The chemical problem at this site was how to grip a surface with few large hydrophobic side chains. The target, an antibiotic biosynthesis monooxygenase from Actinomycetes, presented short helical stretches and flanking loops in which glycines and prolines were mixed with charged residues. The binder was a helical minibinder of 83 residues. All the structures and binding outcomes described here were computed by a structure prediction model rather than measured.

Target sequence: MSTRRLIDFEVTSDEGAERVNEALVGVFEALAGQRPDGVRLAYWRVTGGRRFHALIELVDEGPNPLMDIPASRALPGLIGSCVDGGYPRPVTVELVGSYGFDV

Starting binder sequence: SYKILSEEEKEEMIEALEKAANRMKKIAKEREGSPVGKRLKEIVAKAYQYKHIFTELVEKNQDYREALEKFEELVEEFEKLIQ

Folding the sequences together gives this model.
């Protein structure tokens, strides 16, 4: 059983947006290399902008696999330092449907 | 060996850590040009990291003690640097 969450945030500077973007590249490189079970993750950045959106799906039982990967463990701290109000609160969502996404 | 928190206690502790991290971020921004400014920014990022880890653990009723201890150590270091 898994929980899906959406995250939305806007960084306060262009420099912050580039730092977050670079960190995200590192996170996805680590995920591709380690291929942990129990997580699905996607990030979008508004083209040329400072706003990011993420979908995070984690298995409900057991430890969060993202906390065992140094790049993903560090990411919330960077995001929190780059936005007003700190790391955004996730909104829990239910999948109503999907079409055309690869796995 | 660690206390299972009520929902109210979880919210209170999460909010307290967030307020502390937000305060440190504000001070670090005010002092970014100072000799300690770079270290202050590093502490702020780590504080948000451990606040997030703490939040994940308490929401799953898991052992949050190490995350809390590391957060508190960061606050202590921050305070020493700005004295």
């Amino acid at each position: 059983m898994s929980t899906r969450r959406l995250i939305d945030f806007e960084v306060t500077s262009d420099e912050g947006a580039e730092r977050v973007n670079e960190a995200l590249v590192g996170v996805f490189e680590a995920l591709a290399g380690q291929r942990p079970d129990g997580v699905r993750l996607a990030y979008w950045r508004v083209t040329g902008g400072r706003r990011f959106h993420a979908l995070i799906e984690l298995v409900d039982e057991g430890p969060n696999p993202l906390m065992d990967i140094p790049a993903s463990r560090a990411l919330p701290g960077l995001i929190g330092s780059c936005v007003d109000g700190g790391y955004p609160r996730p909104v829990t969502v239910e999948l109503v449907g999907s079409y055309g996404f690869d796995v | 060996s660690y206390k299972i928190l009520s929902e109210e206690e979880k919210e209170e502790m999460i909010e307290a850590l967030e307020k502390a991290a937000n305060r440190m971020k504000k001070i670090a921004k005010e002092r970014e040009g100072s000799p300690v400014g770079k270290r202050l920014k590093e502490i702020v990022a780590k504080a948000y990291q451990y606040k997030h880890i703490f939040t994940e653990l308490v929401e799953k009723n898991q052992d949050y003690r190490e995350a809390l201890e590391k957060f508190e150590e960061l606050v202590e270091e921050f305070e020493k640097l700005i004295q």

At the start, the binder's second helix lay across the site, with Tyr48, Gln49, His52, Ile53, Glu56, Leu57 and Lys60 touching the target, joined by Lys25 from the first helix. Each mutant was built from and compared with the parent sequence, meaning the best design up to that point.

The first mutant combined R31L and K80R. Put simply, the pair was predicted to make the binder stick far less tightly. Neither Arg31, in the binder's first helix, nor Lys80, in its third, had been in steady contact with the target, yet the mutant could not be placed reliably. The contacts did not explain this, and neither substitution could be blamed individually. Both were discarded.

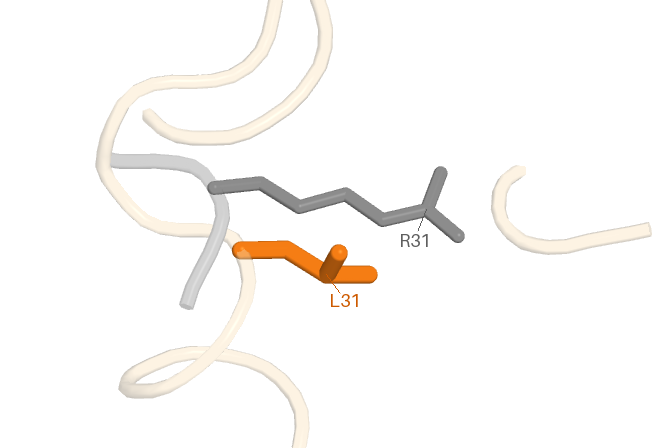
R31L, with no target residue near enough to draw; in the close-ups, the old side chain is gray, the new one orange and target residues blue. These views use one predicted model apiece and draw its polar contacts as dashes; the discussion ignores those that don't recur across predictions.

The Y48H substitution greatly reduced predicted affinity. The binder's Tyr48 had rested against target Gly77, Gly80, Ser81 and Gly86, whereas the histidine mutant had no dependable binding mode. Glycines leave the backbone exposed for a broad ring to lie on, and the smaller, more polar imidazole probably covered that patch poorly. Tyr48 stayed.

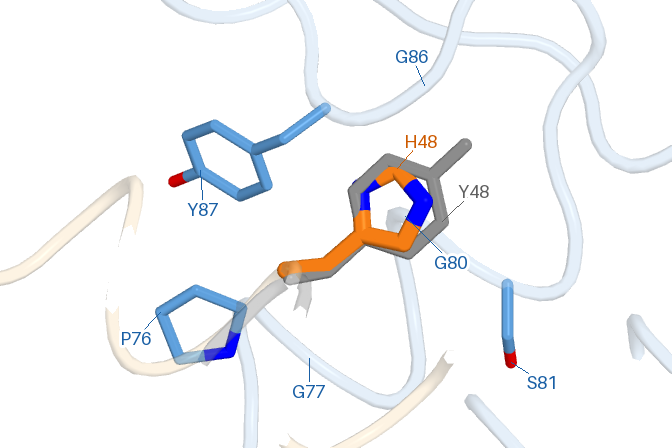
Y48H with target Pro76, Gly77, Gly80, Ser81, Gly86 and Tyr87.

K51F and K60R, made together in the second helix, left the design a stronger binder in the prediction. Lys51 had made no lasting contact, but Phe51 reached target Tyr87. Lys60 had hydrogen-bonded to the backbone of target Gly62; Arg60 kept that bond, added bonds to the Val59 and Asp60 backbone, and leaned on Asn64. A guanidinium group can donate to several carbonyls at once, which plausibly suited this stretch.

Elsewhere, binder Glu18 formed a salt bridge with target Arg89, Lys25 exchanged its Ser81 contact for a bond to the Gly85 backbone, and Tyr48 traded Ser81 and Gly86 for Tyr87. The credit could not be divided between the substitutions, and both entered the parent sequence.

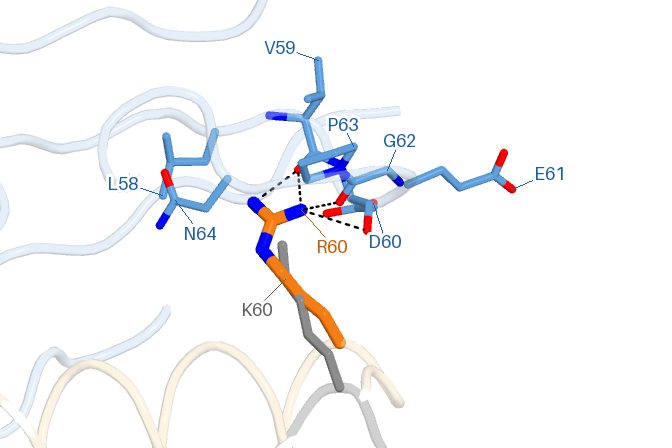
K60R with the target stretch from Leu58 to Asn64.

The K25A mutant was set against this new parent, and its computed binding was far inferior. The binder's Lys25 had donated hydrogen bonds to the backbone of target Gly80, Val83 and Gly85, where a helix gives way to a loop. Helix ends often expose carbonyls that welcome an ammonium group. Alanine had neither the reach nor a side-chain donor, which may be why no convincing complex emerged. Lys25 was retained.

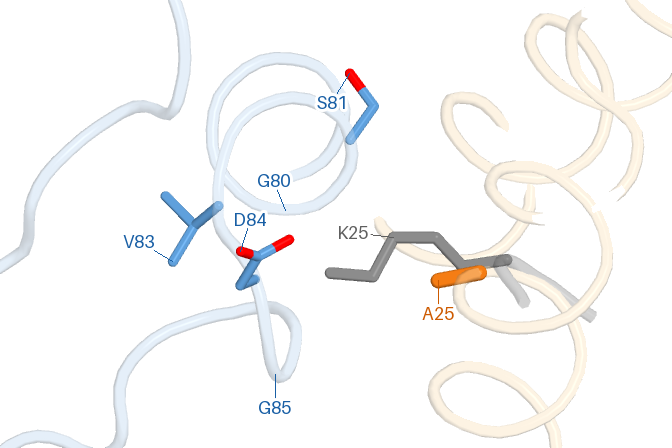
K25A with target Gly80, Ser81, Val83, Asp84 and Gly85.

In simple terms, I53W made the binder stick much more tightly in the model. In the parent, Ile53 had touched only target Met67. Trp53 spread across Asn64, Leu66, Met67, Arg73 and Pro76 and hydrogen-bonded to the Arg73 backbone. The indole apparently filled space that isoleucine had left empty while also supplying an NH donor.

Nearby, binder His52 gained contact with target Tyr87, Leu57 with Met67, and Glu56 formed a salt bridge with Arg5, although Arg60 let go of Asp60 and Asn64. I53W was carried forward.

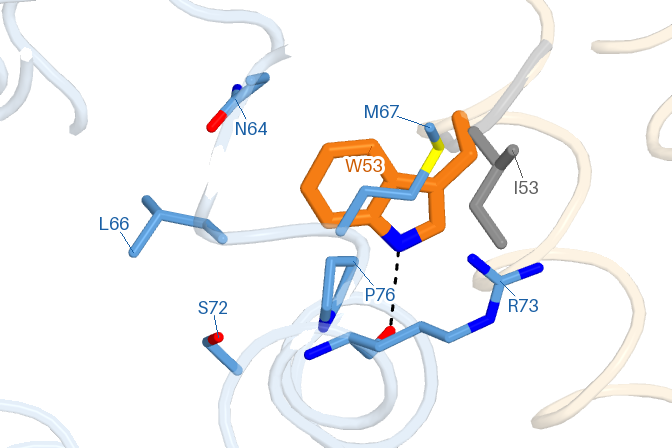
I53W with target Asn64, Leu66, Met67, Ser72, Arg73 and Pro76.

The Y50I substitution lowered the expected affinity. The binder's Tyr50 had only grazed target Arg73, and Ile50 made no persistent contact. More tellingly, Trp53 lost Asn64, Leu66 and its hydrogen bond to Arg73, while Arg60 regained Asn64. Tyr50, a helical turn from the tryptophan, may have helped position that ring, so it was not as dispensable as it looked. The parent sequence stood.

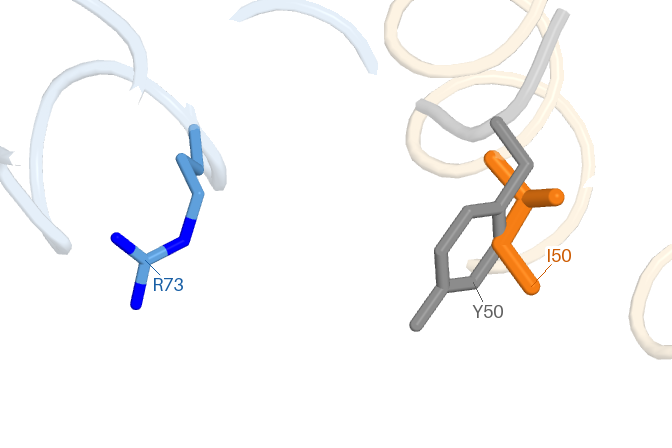
Y50I with target Arg73.

Y48S left the design a much weaker binder by prediction. Tyr48 had by now settled against target Gly80 and Tyr87, whereas Ser48 merely brushed these residues, Pro76 and Gly86. Binder Gln49 also lost Arg73 and Ala74, and Lys25 swapped its Gly85 hydrogen bond for simple contact with Gly85 and Gly86. A new salt bridge from binder Glu59 to target Arg5 did not compensate. As with histidine, a smaller, more polar side chain seemed unable to cover this patch, and the tyrosine was kept.

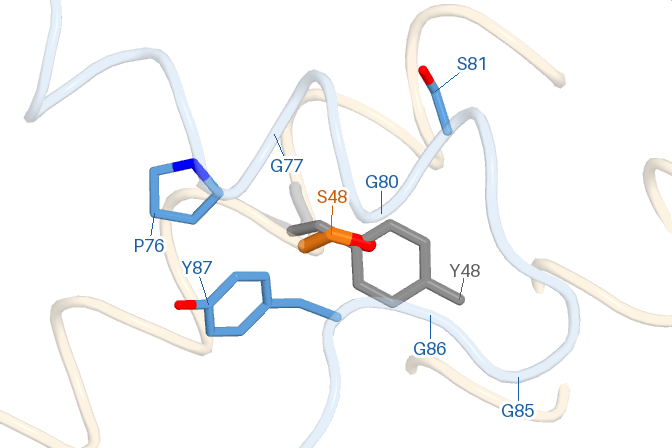
Y48S with target Pro76, Gly77, Gly80, Ser81, Gly86 and Tyr87.

When the R60E mutant was compared with the parent sequence, its modelled binding was far poorer. The binder's Arg60 had lain against target Leu58 and hydrogen-bonded to the Val59 and Gly62 backbone; with glutamate, the model found no trustworthy arrangement. A carboxylate cannot donate to carbonyls, and it was probably also repelled by the target's Asp60 and Glu61. The substitution was dropped.

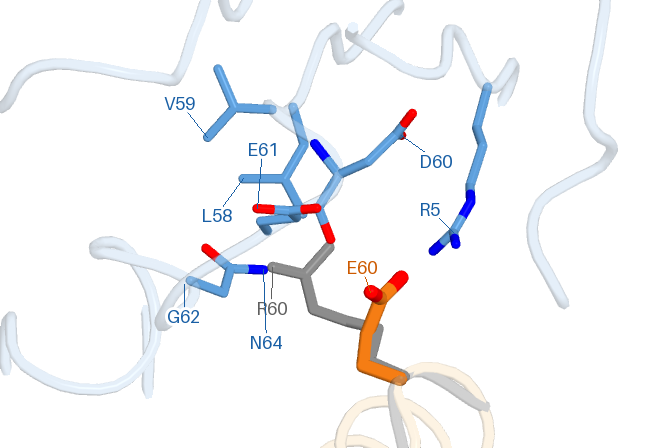
R60E, laid onto the earlier design's pose, with target Leu58, Val59, Asp60, Glu61 and Gly62.

Put plainly, K25F was expected to make the binder hold on far less tightly. No reliable complex was obtained once Lys25 and its bonds to the target's Gly80, Val83 and Gly85 backbone were removed. Since bulky phenylalanine fared badly just as small alanine had, the position seemed to need a charged donor rather than mere volume. The parent kept its lysine.

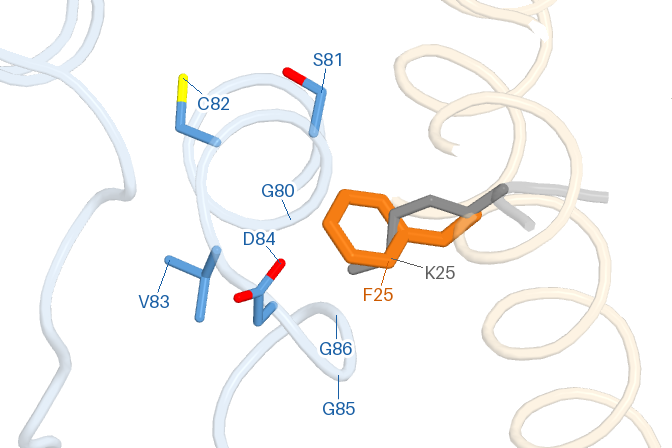
K25F with target Gly80, Ser81, Val83, Gly85 and Gly86.

The R60D substitution sharply reduced computed affinity. Arg60's hold on target Leu58, Val59 and Gly62 again gave way to an uncertain placement of the binder. Aspartate presumably shared glutamate's mismatch of charge and hydrogen bonding, with even less reach, and it was not adopted.

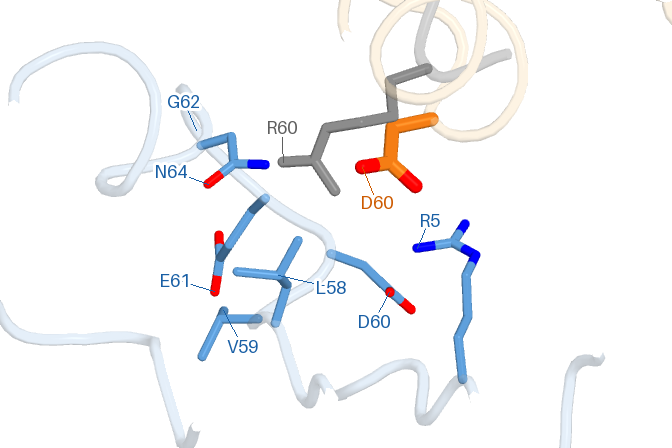
R60D with target Leu58, Val59, Asp60, Glu61 and Gly62.

A45I left the design a stronger predicted binder. Ala45, in the binder's second helix, had only skimmed target Gly77 and Ser81. Ile45 made firm contact with Gly77, and binder Lys25 recovered its contact with Ser81. The larger nonpolar side chain likely closed a gap over the glycine, which has no side chain to fill it. This mutant became the parent sequence.

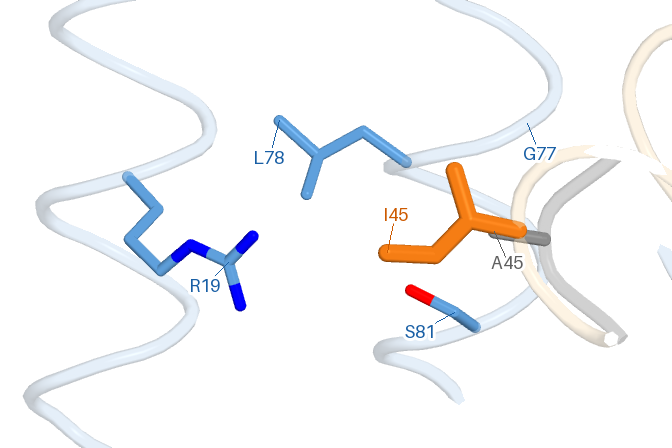
A45I with target Arg19, Gly77, Leu78 and Ser81.

The R60F mutant was weighed against that parent, and its predicted binding was much worse. Arg60 had been bonding to the backbone of target Val59, Asp60 and Gly62, and the phenylalanine version could not be positioned with any certainty. Because this replacement was neutral, repulsion alone was unlikely to explain the pattern here. Glutamate, aspartate and phenylalanine all lacked the positively charged donor that lysine and arginine provided. Arg60 remained.

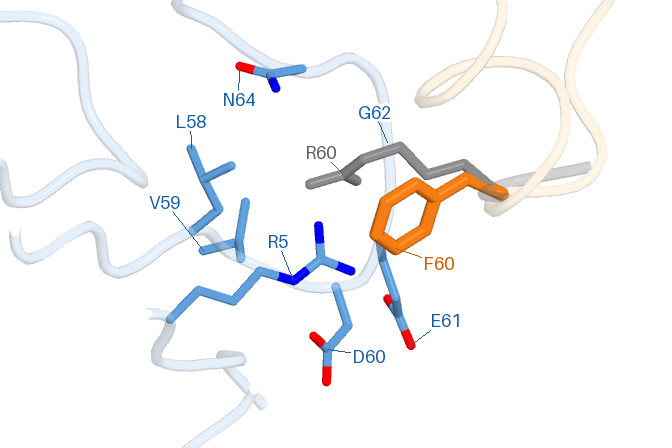
R60F, laid onto the earlier design's pose, with target Leu58, Val59, Asp60, Glu61 and Gly62.

Simply put, Q62Y was predicted to make the binder stick about as tightly as before. Gln62, in a binder loop, had hydrogen-bonded to the backbone of target Gly62. Tyr62 also bonded there and rested against that glycine, but the added contact brought no evident benefit. The parent sequence was left unchanged.

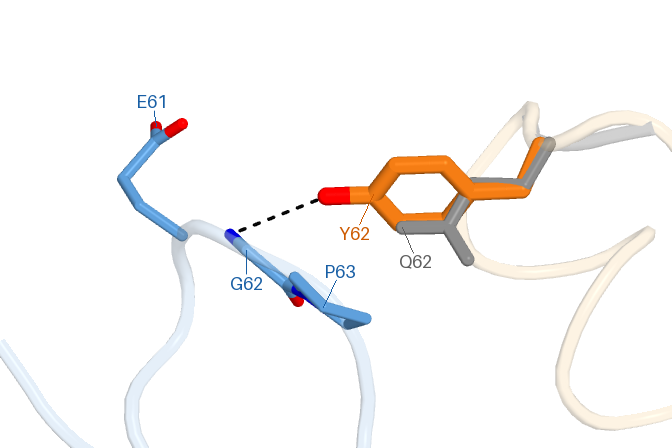
Q62Y with target Glu61, Gly62 and Pro63.

The H52F substitution enhanced modelled affinity. The binder's His52 had sat against target Pro76 and Tyr87 and hydrogen-bonded to the latter. Phe52 kept both contacts without the hydrogen bond, and the salt bridge between binder Glu56 and target Arg5 also disappeared. The contact list alone therefore did not account for the gain. Plausibly, a nonpolar ring was cheaper to bury against proline and tyrosine than an imidazole that had to shed water. H52F joined the parent sequence.

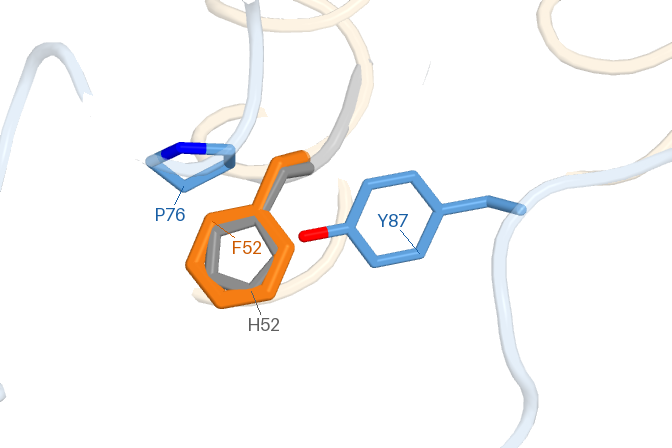
H52F with target Pro76 and Tyr87.

E18R left the design a far weaker binder in the calculation. Glu18, in the binder's first helix, had formed a salt bridge with target Arg89. Arg18 hydrogen-bonded to the Tyr87 backbone but pressed against Arg89, probably turning attraction into repulsion. Binder Lys25 lost its bond to Gly85, Val44 lost Ser81, and Arg60 lost Asn64. A Tyr48 contact with Gly86 and the return of the Glu56 salt bridge did not offset this, so Glu18 stayed.

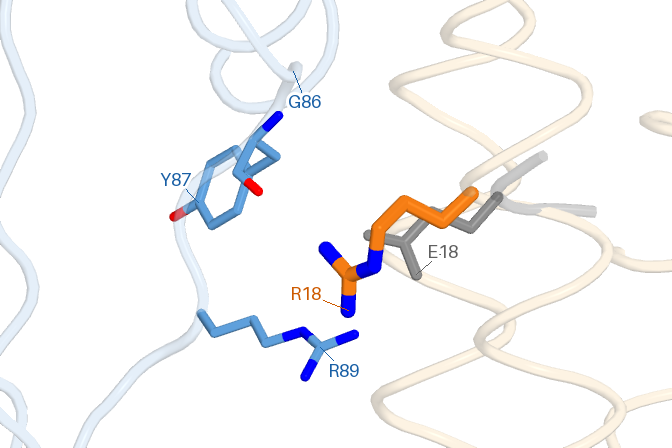
E18R with target Gly86, Tyr87 and Arg89.

A mutant carrying N22R and Q49E was set against the parent sequence, and its predicted binding was inferior. The binder's Asn22 had lightly touched target Gly85, Gly86 and Tyr87, while Arg22 lay more firmly against the two glycines. Glu49 contacted target Arg73 and Ala74 as Gln49 had, without forming a salt bridge.

Binder Glu18 gained a bond to the Tyr87 backbone and Phe52 reached Met67, but Trp53 lost Asn64, Leu66 and its hydrogen bond to Arg73. That disturbance echoed Y50I and may have been the cost, though it could not be assigned to either substitution. Neither was kept.

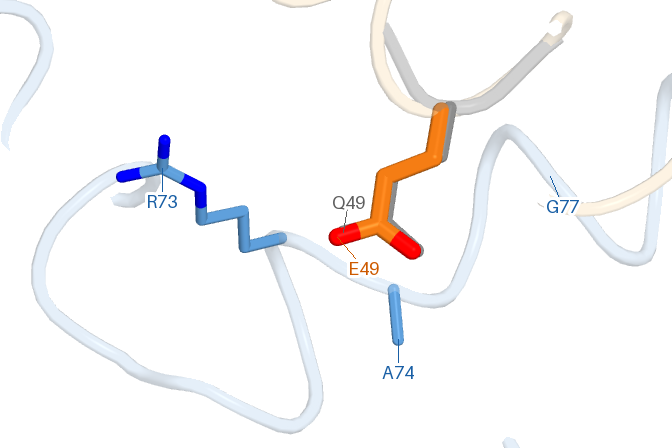
Q49E with target Arg73, Ala74 and Gly77.

The best design overall was thus the one reached with H52F, carrying A45I, K51F, H52F, I53W and K60R. Its interface was modelled with confidence, and its predicted binding was far better than that of the starting design.

Final binder sequence: SYKILSEEEKEEMIEALEKAANRMKKIAKEREGSPVGKRLKEIVIKAYQYFFWFTELVERNQDYREALEKFEELVEEFEKLIQ

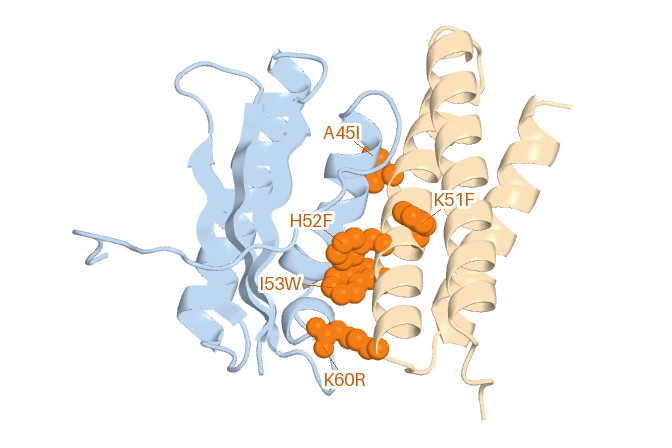
The whole final complex, with the target pale blue, the binder pale orange and side chains that differ from the start shown as orange spheres.

For this target, the predictions favored a largely aromatic face on the binder's second helix. Trp53 covered the region around target Met67 and Arg73, supported by Leu57; Phe52 lay against Pro76 and Tyr87; and Tyr48 and the aliphatic Ile45 covered the glycine-rich helix. Phe51 also met Tyr87, although it was never tested alone. Around that face, the predictions favored long, positively charged donors at binder positions 25 and 60 for the target's exposed backbone, and an acidic residue at 18 opposite Arg89. Position 62 accepted either glutamine or tyrosine.

The changes to avoid, on the same computed evidence, were smaller polar residues at 48, nonpolar residues at 25, acidic or nonpolar residues at 60, a positive charge at 18, and substitutions that unsettled Trp53, even from a position such as 50 that scarcely met the target.